# Minibinder substitutions at the edge of a Paenibacillus bactofilin

Target, a bactofilin family protein from Paenibacillus: MLGKSKSASTRSIPSTDTLISYGTEMEGIIHSPSNLRIDGAFKGEIRSDGIVVIGEKGEAHSNIEAQQIIIAGKVFGELKSSGKITITPSGIVSGNCESQWLVIQEGGILNGSSQMERLEQAGDNKQKPTSKVNAEGKPNPDHKVNEKQAG

Starting minibinder, 91 residues: GPAVLNLRRSNGLKLTMTAYGKNYLALVALLEDAVADDDIDYEKLSDDEVIRRIRDFFSKKPDIIVEVEDNILRLRDKKTGAEIQFEIDRQ

In silico complex, binder last:
């Protein structure tokens, strides 16, 4: 059998922001405006506006909130994603997950519960809410544009 | 406000950090690289030796300003304006 068994190692997803390397333990509250990857230990709170990856060697005792969360290591805490949470074959989550989609790949473990919220439709097709509520009183008079009543 | 982070390495280094700016995590990642050598027992190095190693690493990084005052190190990224300040924690 030739070595494809390491498929669960996370590739660098735009590999600019490895926050915590293997051998480092960090504690605190962090917020990243971009993607970040944790290959070491973290305790506290993690928030990202992008993708959070917990690598195979990573261990987080932390709540994690991000747009997308990928777990190849160990997490103890609550996960909240505005999109997808993926638990890879090496990933173990102990806690609750909240997301739009949850993917548990073969071998991945969730010790906890999941809640999934529906995809919001208001922003999906660029429907701009053109809410213009005019006082029908009479503002300062631009009332001559009634030739196109909205169709 | 600034972020407060405690960092501990398997090689015995412990740091208390305060971080400023939007992209401070990139500086933290560089600092981790500077102290990544696990063959060094950082608990046995003096503060001056730790500081020297960190300064030597960053001397090759022209976009990073390193300042040392009263055993507090400051790293500042000229391109992003991010800054971290840290000191060696011997507790």
């Amino acid at each position: 059998m030739l070595g494809k068994s390491k498929s669960a190692s996370t590739r660098s997803i735009p590999s600019t922001d490895t926050l915590i390397s293997y051998g480092t333990e960090m504690e605190g509250i962090i917020h990243s405006p971009s993607n970040l990857r944790i290959d070491g230990a973290f305790k506290g709170e993690i928030r990202s506006d992008g993708i959070v990856v917990i690598g195979e060697k990573g261990e987080a005792h932390s709540n994690i909130e991000a747009q997308q969360i990928i777990i190849a290591g160990k997490v103890f805490g609550e996960l909240k994603s505005s999109g997808k949470i993926t638990i890879t074959p090496s990933g173990i989550v102990s806690g609750n997950c909240e997301s739009q989609w949850l993917v548990i790949q073969e071998g991945g473990i969730l010790n906890g519960s999941s809640q999934m919220e529906r995809l919001e439709q208001a922003g999906d097709n660029k429907q701009k809410p053109t809410s213009k509520v005019n006082a029908e009183g009479k503002p300062n008079p631009d009332h001559k544009v009634n030739e196109k009543q909205a169709g | 406000g600034p972020a407060v982070l405690n960092l501990r390495r398997s090689n015995g280094l412990k740091l208390t950090m305060t971080a400023y700016g939007k992209n401070y995590l990139a500086l933290v990642a560089l600092l981790e690289d500077a102290v990544a050598d696990d063959d060094i027992d950082y608990e046995k190095l003096s503060d001056d030796e730790v500081i020297r190693r960190i300064r030597d690493f960053f001397s090759k990084k022209p976009d990073i300003i390193v300042e040392v005052e009263d055993n507090i190190l400051r790293l500042r990224d000229k391109k992003t304006g991010a800054e971290i300040q840290f000191e060696i924690d011997r507790q």

The binder's first strand pairs with an edge strand of the target, with backbone hydrogen bonds from N6, R8 and the loop residue S10 to target E27, E25 and G23. Its first helix lies against target L19, I20 and M26. All structures and outcomes here are computed predictions, and none has been checked by experiment.

Each variant is built on the current lead, initially the starting design, and compared with it. Residues belong to the binder unless marked as the target's.

## The paired strand and the first helix

The first variant combines L5G, S10D and E32P. L5 rests on target M26 and G28, and S10 pairs with target G23. E32 contacts target I20 and T24 and hydrogen-bonds to the backbone of target S21. Predicted binding is greatly reduced, and the binder cannot be placed reliably. Proline may disrupt the helix, while glycine may loosen the strand.

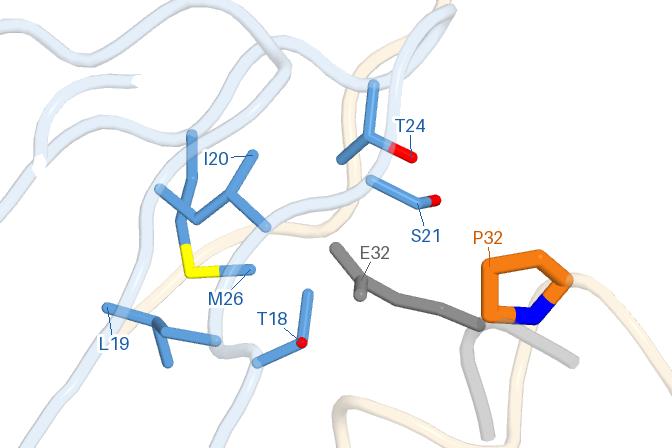
E32P, laid onto the earlier pose near target I20, S21 and T24, with the old side chain gray, the new one orange and target residues blue. Only one of the repeated predictions is pictured each time, with dashes for its possible hydrogen bonds; the discussion ignores those that don't recur across predictions.

L5W, R8L and R9H all alter the strand. L5 meets target M26 and G28, R8 pairs with target E25, and R9 hydrogen-bonds to target T24 and the backbone of target Y22. The set is predicted to be severely damaging. No dependable pose emerges, perhaps because tryptophan is too bulky or histidine lacks arginine's reach.

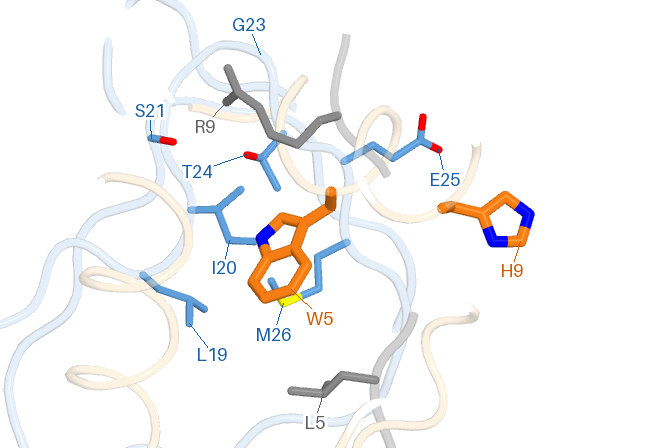
L5W and R9H, overlaid on the earlier pose beside target G23, T24 and M26.

In the helix, Y24D replaces a ring that grazes target I29, I30 and H31, while E32S shortens the side chain reaching target I20, S21 and T24. This is a much poorer predicted binder. D24 has no stable partner, and S32 makes only a hydrogen bond to target T24. New packing of A29 against target L19 apparently cannot compensate.

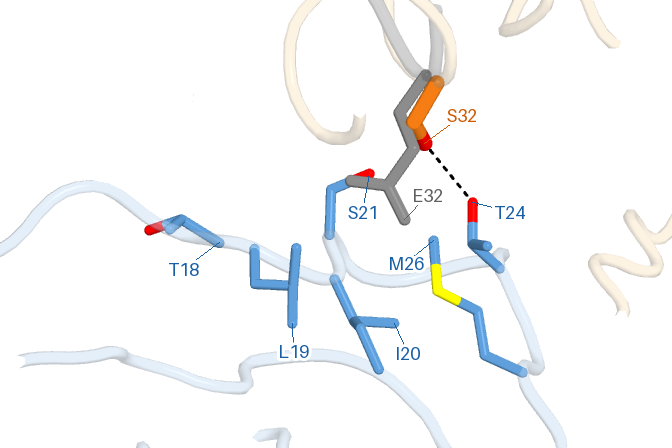
E32S beside target I20, S21 and T24.

A36N and P62E change a helix residue and a loop residue, neither in regular contact with the target. Predicted binding is improved, and this becomes the current lead. L25 gains contact with target L36, but neither new side chain engages the target, so the contacts offer no direct explanation.

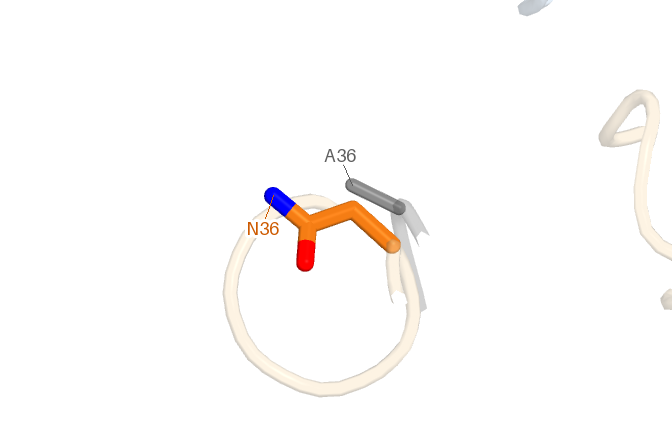
A36N, with no target residue near enough to draw.

## The start of the helix and the neighboring strand

N23V and Y24V come next. In the current lead, N23 brushes target P33 and Y24 hydrogen-bonds to the backbone of target H31. The pair is predicted to be strongly damaging. V23 settles against target P33, but V24 loses touch with the target, and L5 loses a contact with target I30. Valine's short reach and low helix propensity may both count against it.

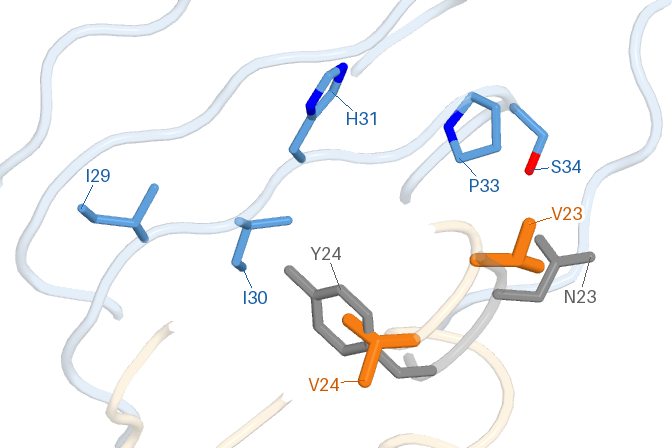
N23V and Y24V near target H31 and P33.

Another variant carries V4G, R8F and Y24L. V4 skims target E27 to I29, R8 makes both a backbone hydrogen bond and a salt bridge with target E25, and Y24 bonds to target H31. Predicted binding is sharply reduced, with no reliable arrangement of the complex. Phenylalanine cannot form the salt bridge and leucine has no hydroxyl, though a more flexible strand could also contribute.

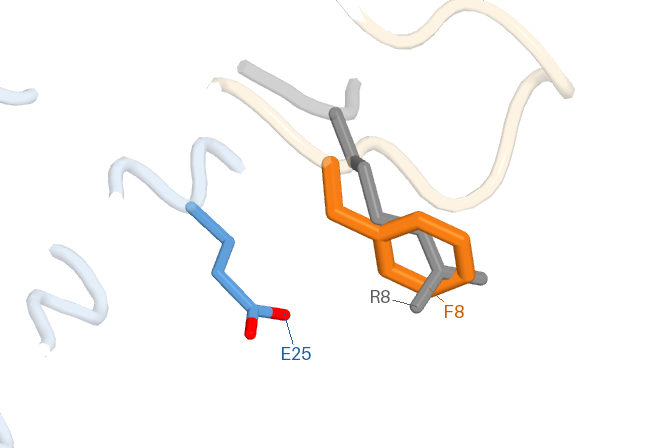
R8F with target E25.

L5Y enlarges the residue lying on target M26, G28 and I30, and Y24F removes the hydroxyl from the residue bonded to target H31. The result is a far poorer predicted binder. Y5 covers target M26, G28 and I29 and bonds to the backbone of target I29, but F24 only grazes target M26. L7 also loses target M26, and L25 loses target L36. The packing seems disturbed, although neither substitution can be singled out.

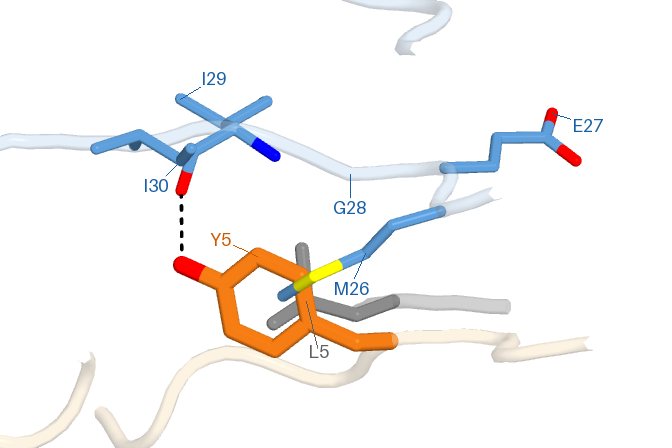
L5Y against target M26 to I30.

## The helix face and the target's N-terminal segment

S10D, A29S and K61Y are introduced together. S10 pairs with target G23, A29 lightly meets target L19, and K61 has no lasting contact. The combination is predicted to be advantageous and becomes the current lead. In a shifted pose, D10 keeps the backbone pairing, S29 hydrogen-bonds to the backbone of target T18, and Y61 lies on target I13 and P14. L30 and I64 also reach target I13, and V28 reaches target L19. Burying these nonpolar residues plausibly helps.

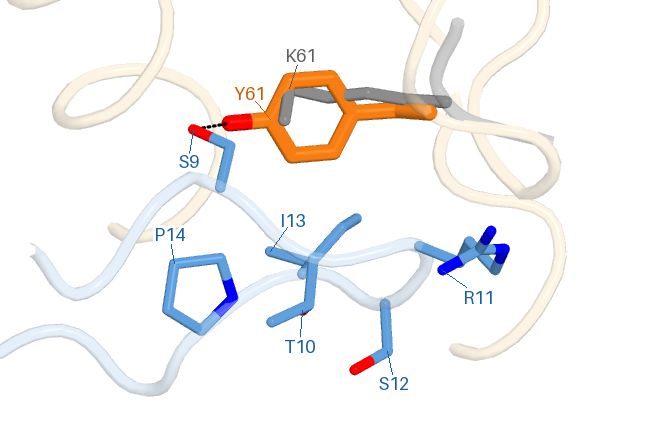
K61Y near target I13 and P14, with the old binder laid onto the new pose.

The next substitutions are N6V, L25V, S29R and N36S. N6 pairs with target E27, L25 sits against target L19, I30 and S32, S29 bonds to target T18, and N36 skims target S21. Predicted binding is reduced. V6 preserves the pairing, but V25 exchanges target I30 and S32 for target L36. R29 leans on target T16 and T18 without serine's hydrogen bond, and R9 trades a bond to target S21 for one to target G23. A looser fit of the helix is a possible cause.

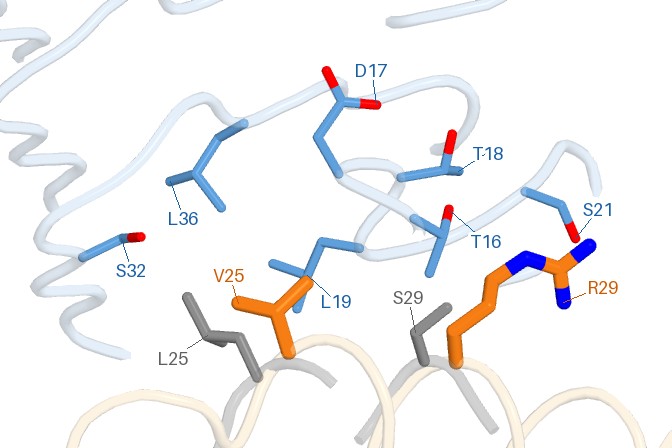
L25V and S29R among target T16, T18, L19, S32 and L36.

V4W and N36S alter residues with glancing contacts, at target E27 to I29 and target S21 respectively, while Y61Q replaces the ring on target I13 and P14. Together they are predicted to be highly damaging. W4 stays peripheral, and S36 and Q61 find no steady partner. L30 loses target I13 and P14, suggesting that this nonpolar cluster comes apart, and L5 swaps target I30 for target M26.

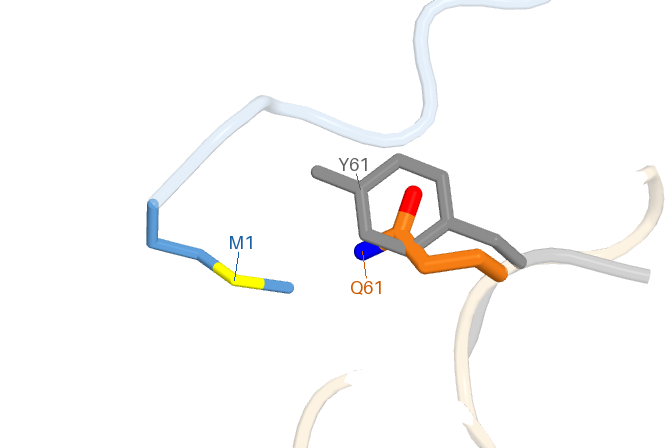
Y61Q with target M1, the old binder superimposed on the new pose.

K22I and Y61L change two loops, where K22 just reaches target P33 and Y61 covers target I13 and P14. This variant is a poorer predicted binder. I22 now sits against target P33, but L61 makes no persistent contact. Hydrophobicity alone may be insufficient to replace tyrosine's broad ring.

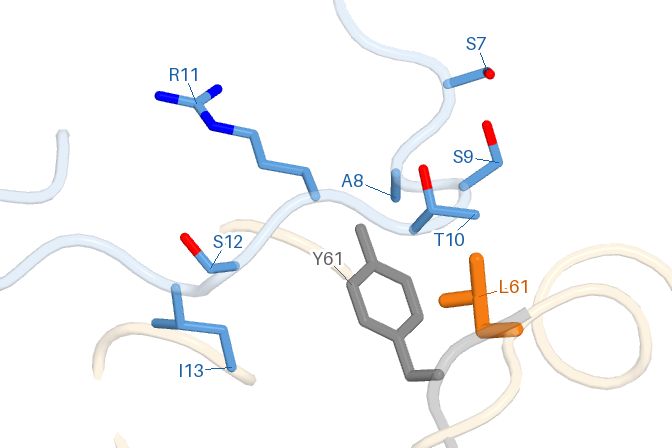
Y61L alongside target S7 to I13.

N6K, D10M, V28A and L30T span the interface. N6 and D10 pair with target E27 and G23, V28 touches target L19 and M26, and L30 touches target I13 and P14. Predicted binding is markedly reduced. Both backbone pairings survive, but A28 scarcely reaches target L19, T30 retains only target I13, and L5 moves from target I30 to target M26. Lost nonpolar bulk on the helix is a likely contributor.

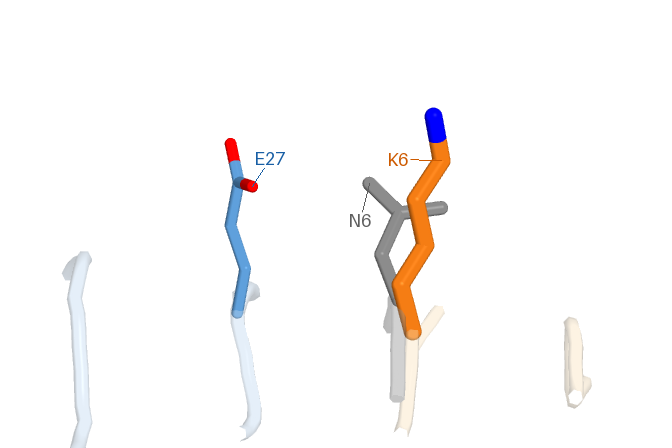
N6K opposite target E27.

## The patch around target M26 and the flanking loops

L5Y is now combined with V28I, D33Q and E62T. Beforehand, L5 contacts target G28 and I30, V28 contacts target L19 and M26, D33 has no stable partner, and E62 brushes target R11. This is a better predicted binder and takes over as the current lead. Y5 spreads across target M26, G28, I29 and I30 and hydrogen-bonds to the backbone of target I29. I28 keeps valine's partners, while Q33 and T62 make no steady contacts. Fuller coverage may outweigh the contacts lost between L7 and target M26, Y24 and target H31, and Y61 and target I13. The contrast with the earlier L5Y variant shows how much the accompanying residues matter.

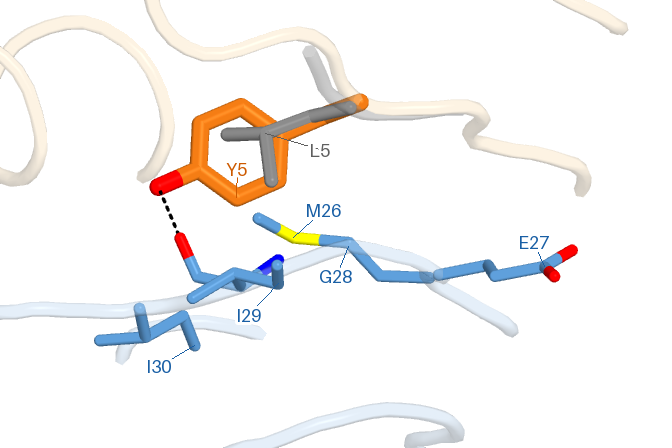
L5Y over target M26, G28, I29 and I30.

Y5L, R9Q, L25Q and I64F follow. Y5 covers the patch just described, R9 hydrogen-bonds to target S21, Y22 and T24, L25 rests on target L19, I30 and S32, and I64 has no regular contact. Predicted binding is greatly reduced. L5 keeps only target M26 and G28, and Q9 only target T24. Q25 bonds to target S32 and S34 but leaves target L19 and I30, while F64 finds target I13. The new contacts probably fail to repay the lost packing and hydrogen bonds.

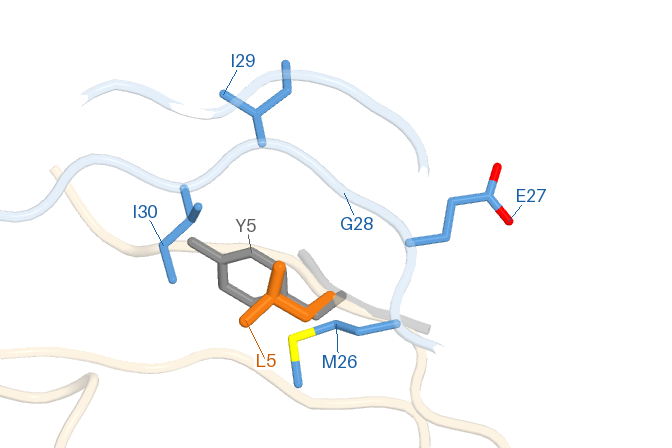
Y5L beside target M26 to I30.

Y5H, S29T, K60L and D63Q form another variant. Y5 lies along the target strand, S29 engages target T18 and L19, K60 has no fixed partner, and D63 hydrogen-bonds to target S12. The set is predicted to be very damaging. H5 retains the backbone bond to target I29 but packs only against target M26 and G28, and T29 makes just faint contact. L60 pairs with target R11, and Q63 exchanges its hydrogen bond for packing on target I13. The smaller ring and threonine's extra methyl group may both fit less well.

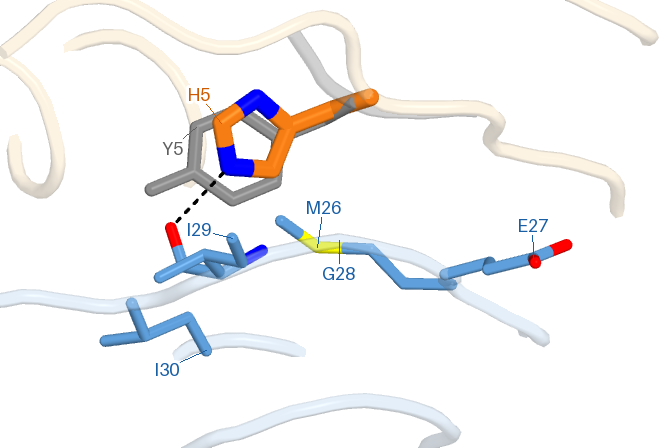
Y5H facing target M26 to I30.

## The whole interface

The best design carries L5Y, S10D, V28I, A29S, D33Q, A36N, K61Y and P62T. It is a far better predicted binder than the start, with a confidently modelled interface.

Final sequence: GPAVYNLRRDNGLKLTMTAYGKNYLALISLLEQAVNDDDIDYEKLSDDEVIRRIRDFFSKYTDIIVEVEDNILRLRDKKTGAEIQFEIDRQ

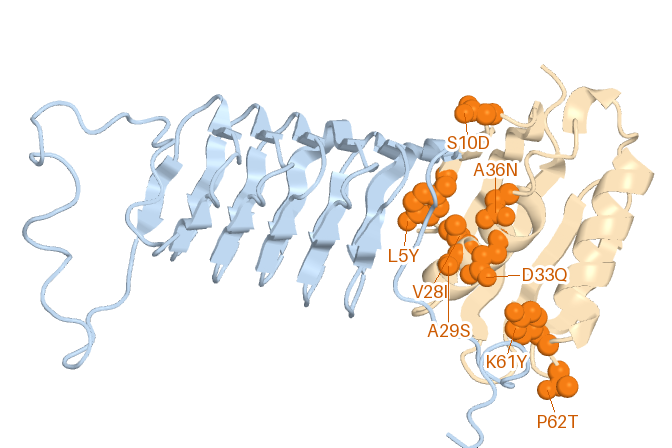
The final complex, with the target pale blue, the binder pale orange and side chains that differ from the start shown as orange spheres.

Because substitutions always come in groups, preferences at single positions are inferences. The predictions favor backbone pairing from positions 6, 8 and 10 to target E27, E25 and G23, with L7 against target T24. They favor a tyrosine at 5 that reaches target I29 and I30, and long polar side chains, R9 and E32, that hydrogen-bond around target S21 and T24.

On the helix, they favor nonpolar L25 and I28 over target L19, M26 and I30, L30 against target P14, and a small hydrogen-bonding serine at 29 beside target T18. In the loop, D63 adds a bond to target S12.

The changes to avoid are glycine in the paired strand, proline in the helix, and smaller or more polar residues at its nonpolar packing positions. Y24 and Y61 also appear worth keeping: neither is a main contact in the final model, yet every variant that replaces either tyrosine is a poorer predicted binder.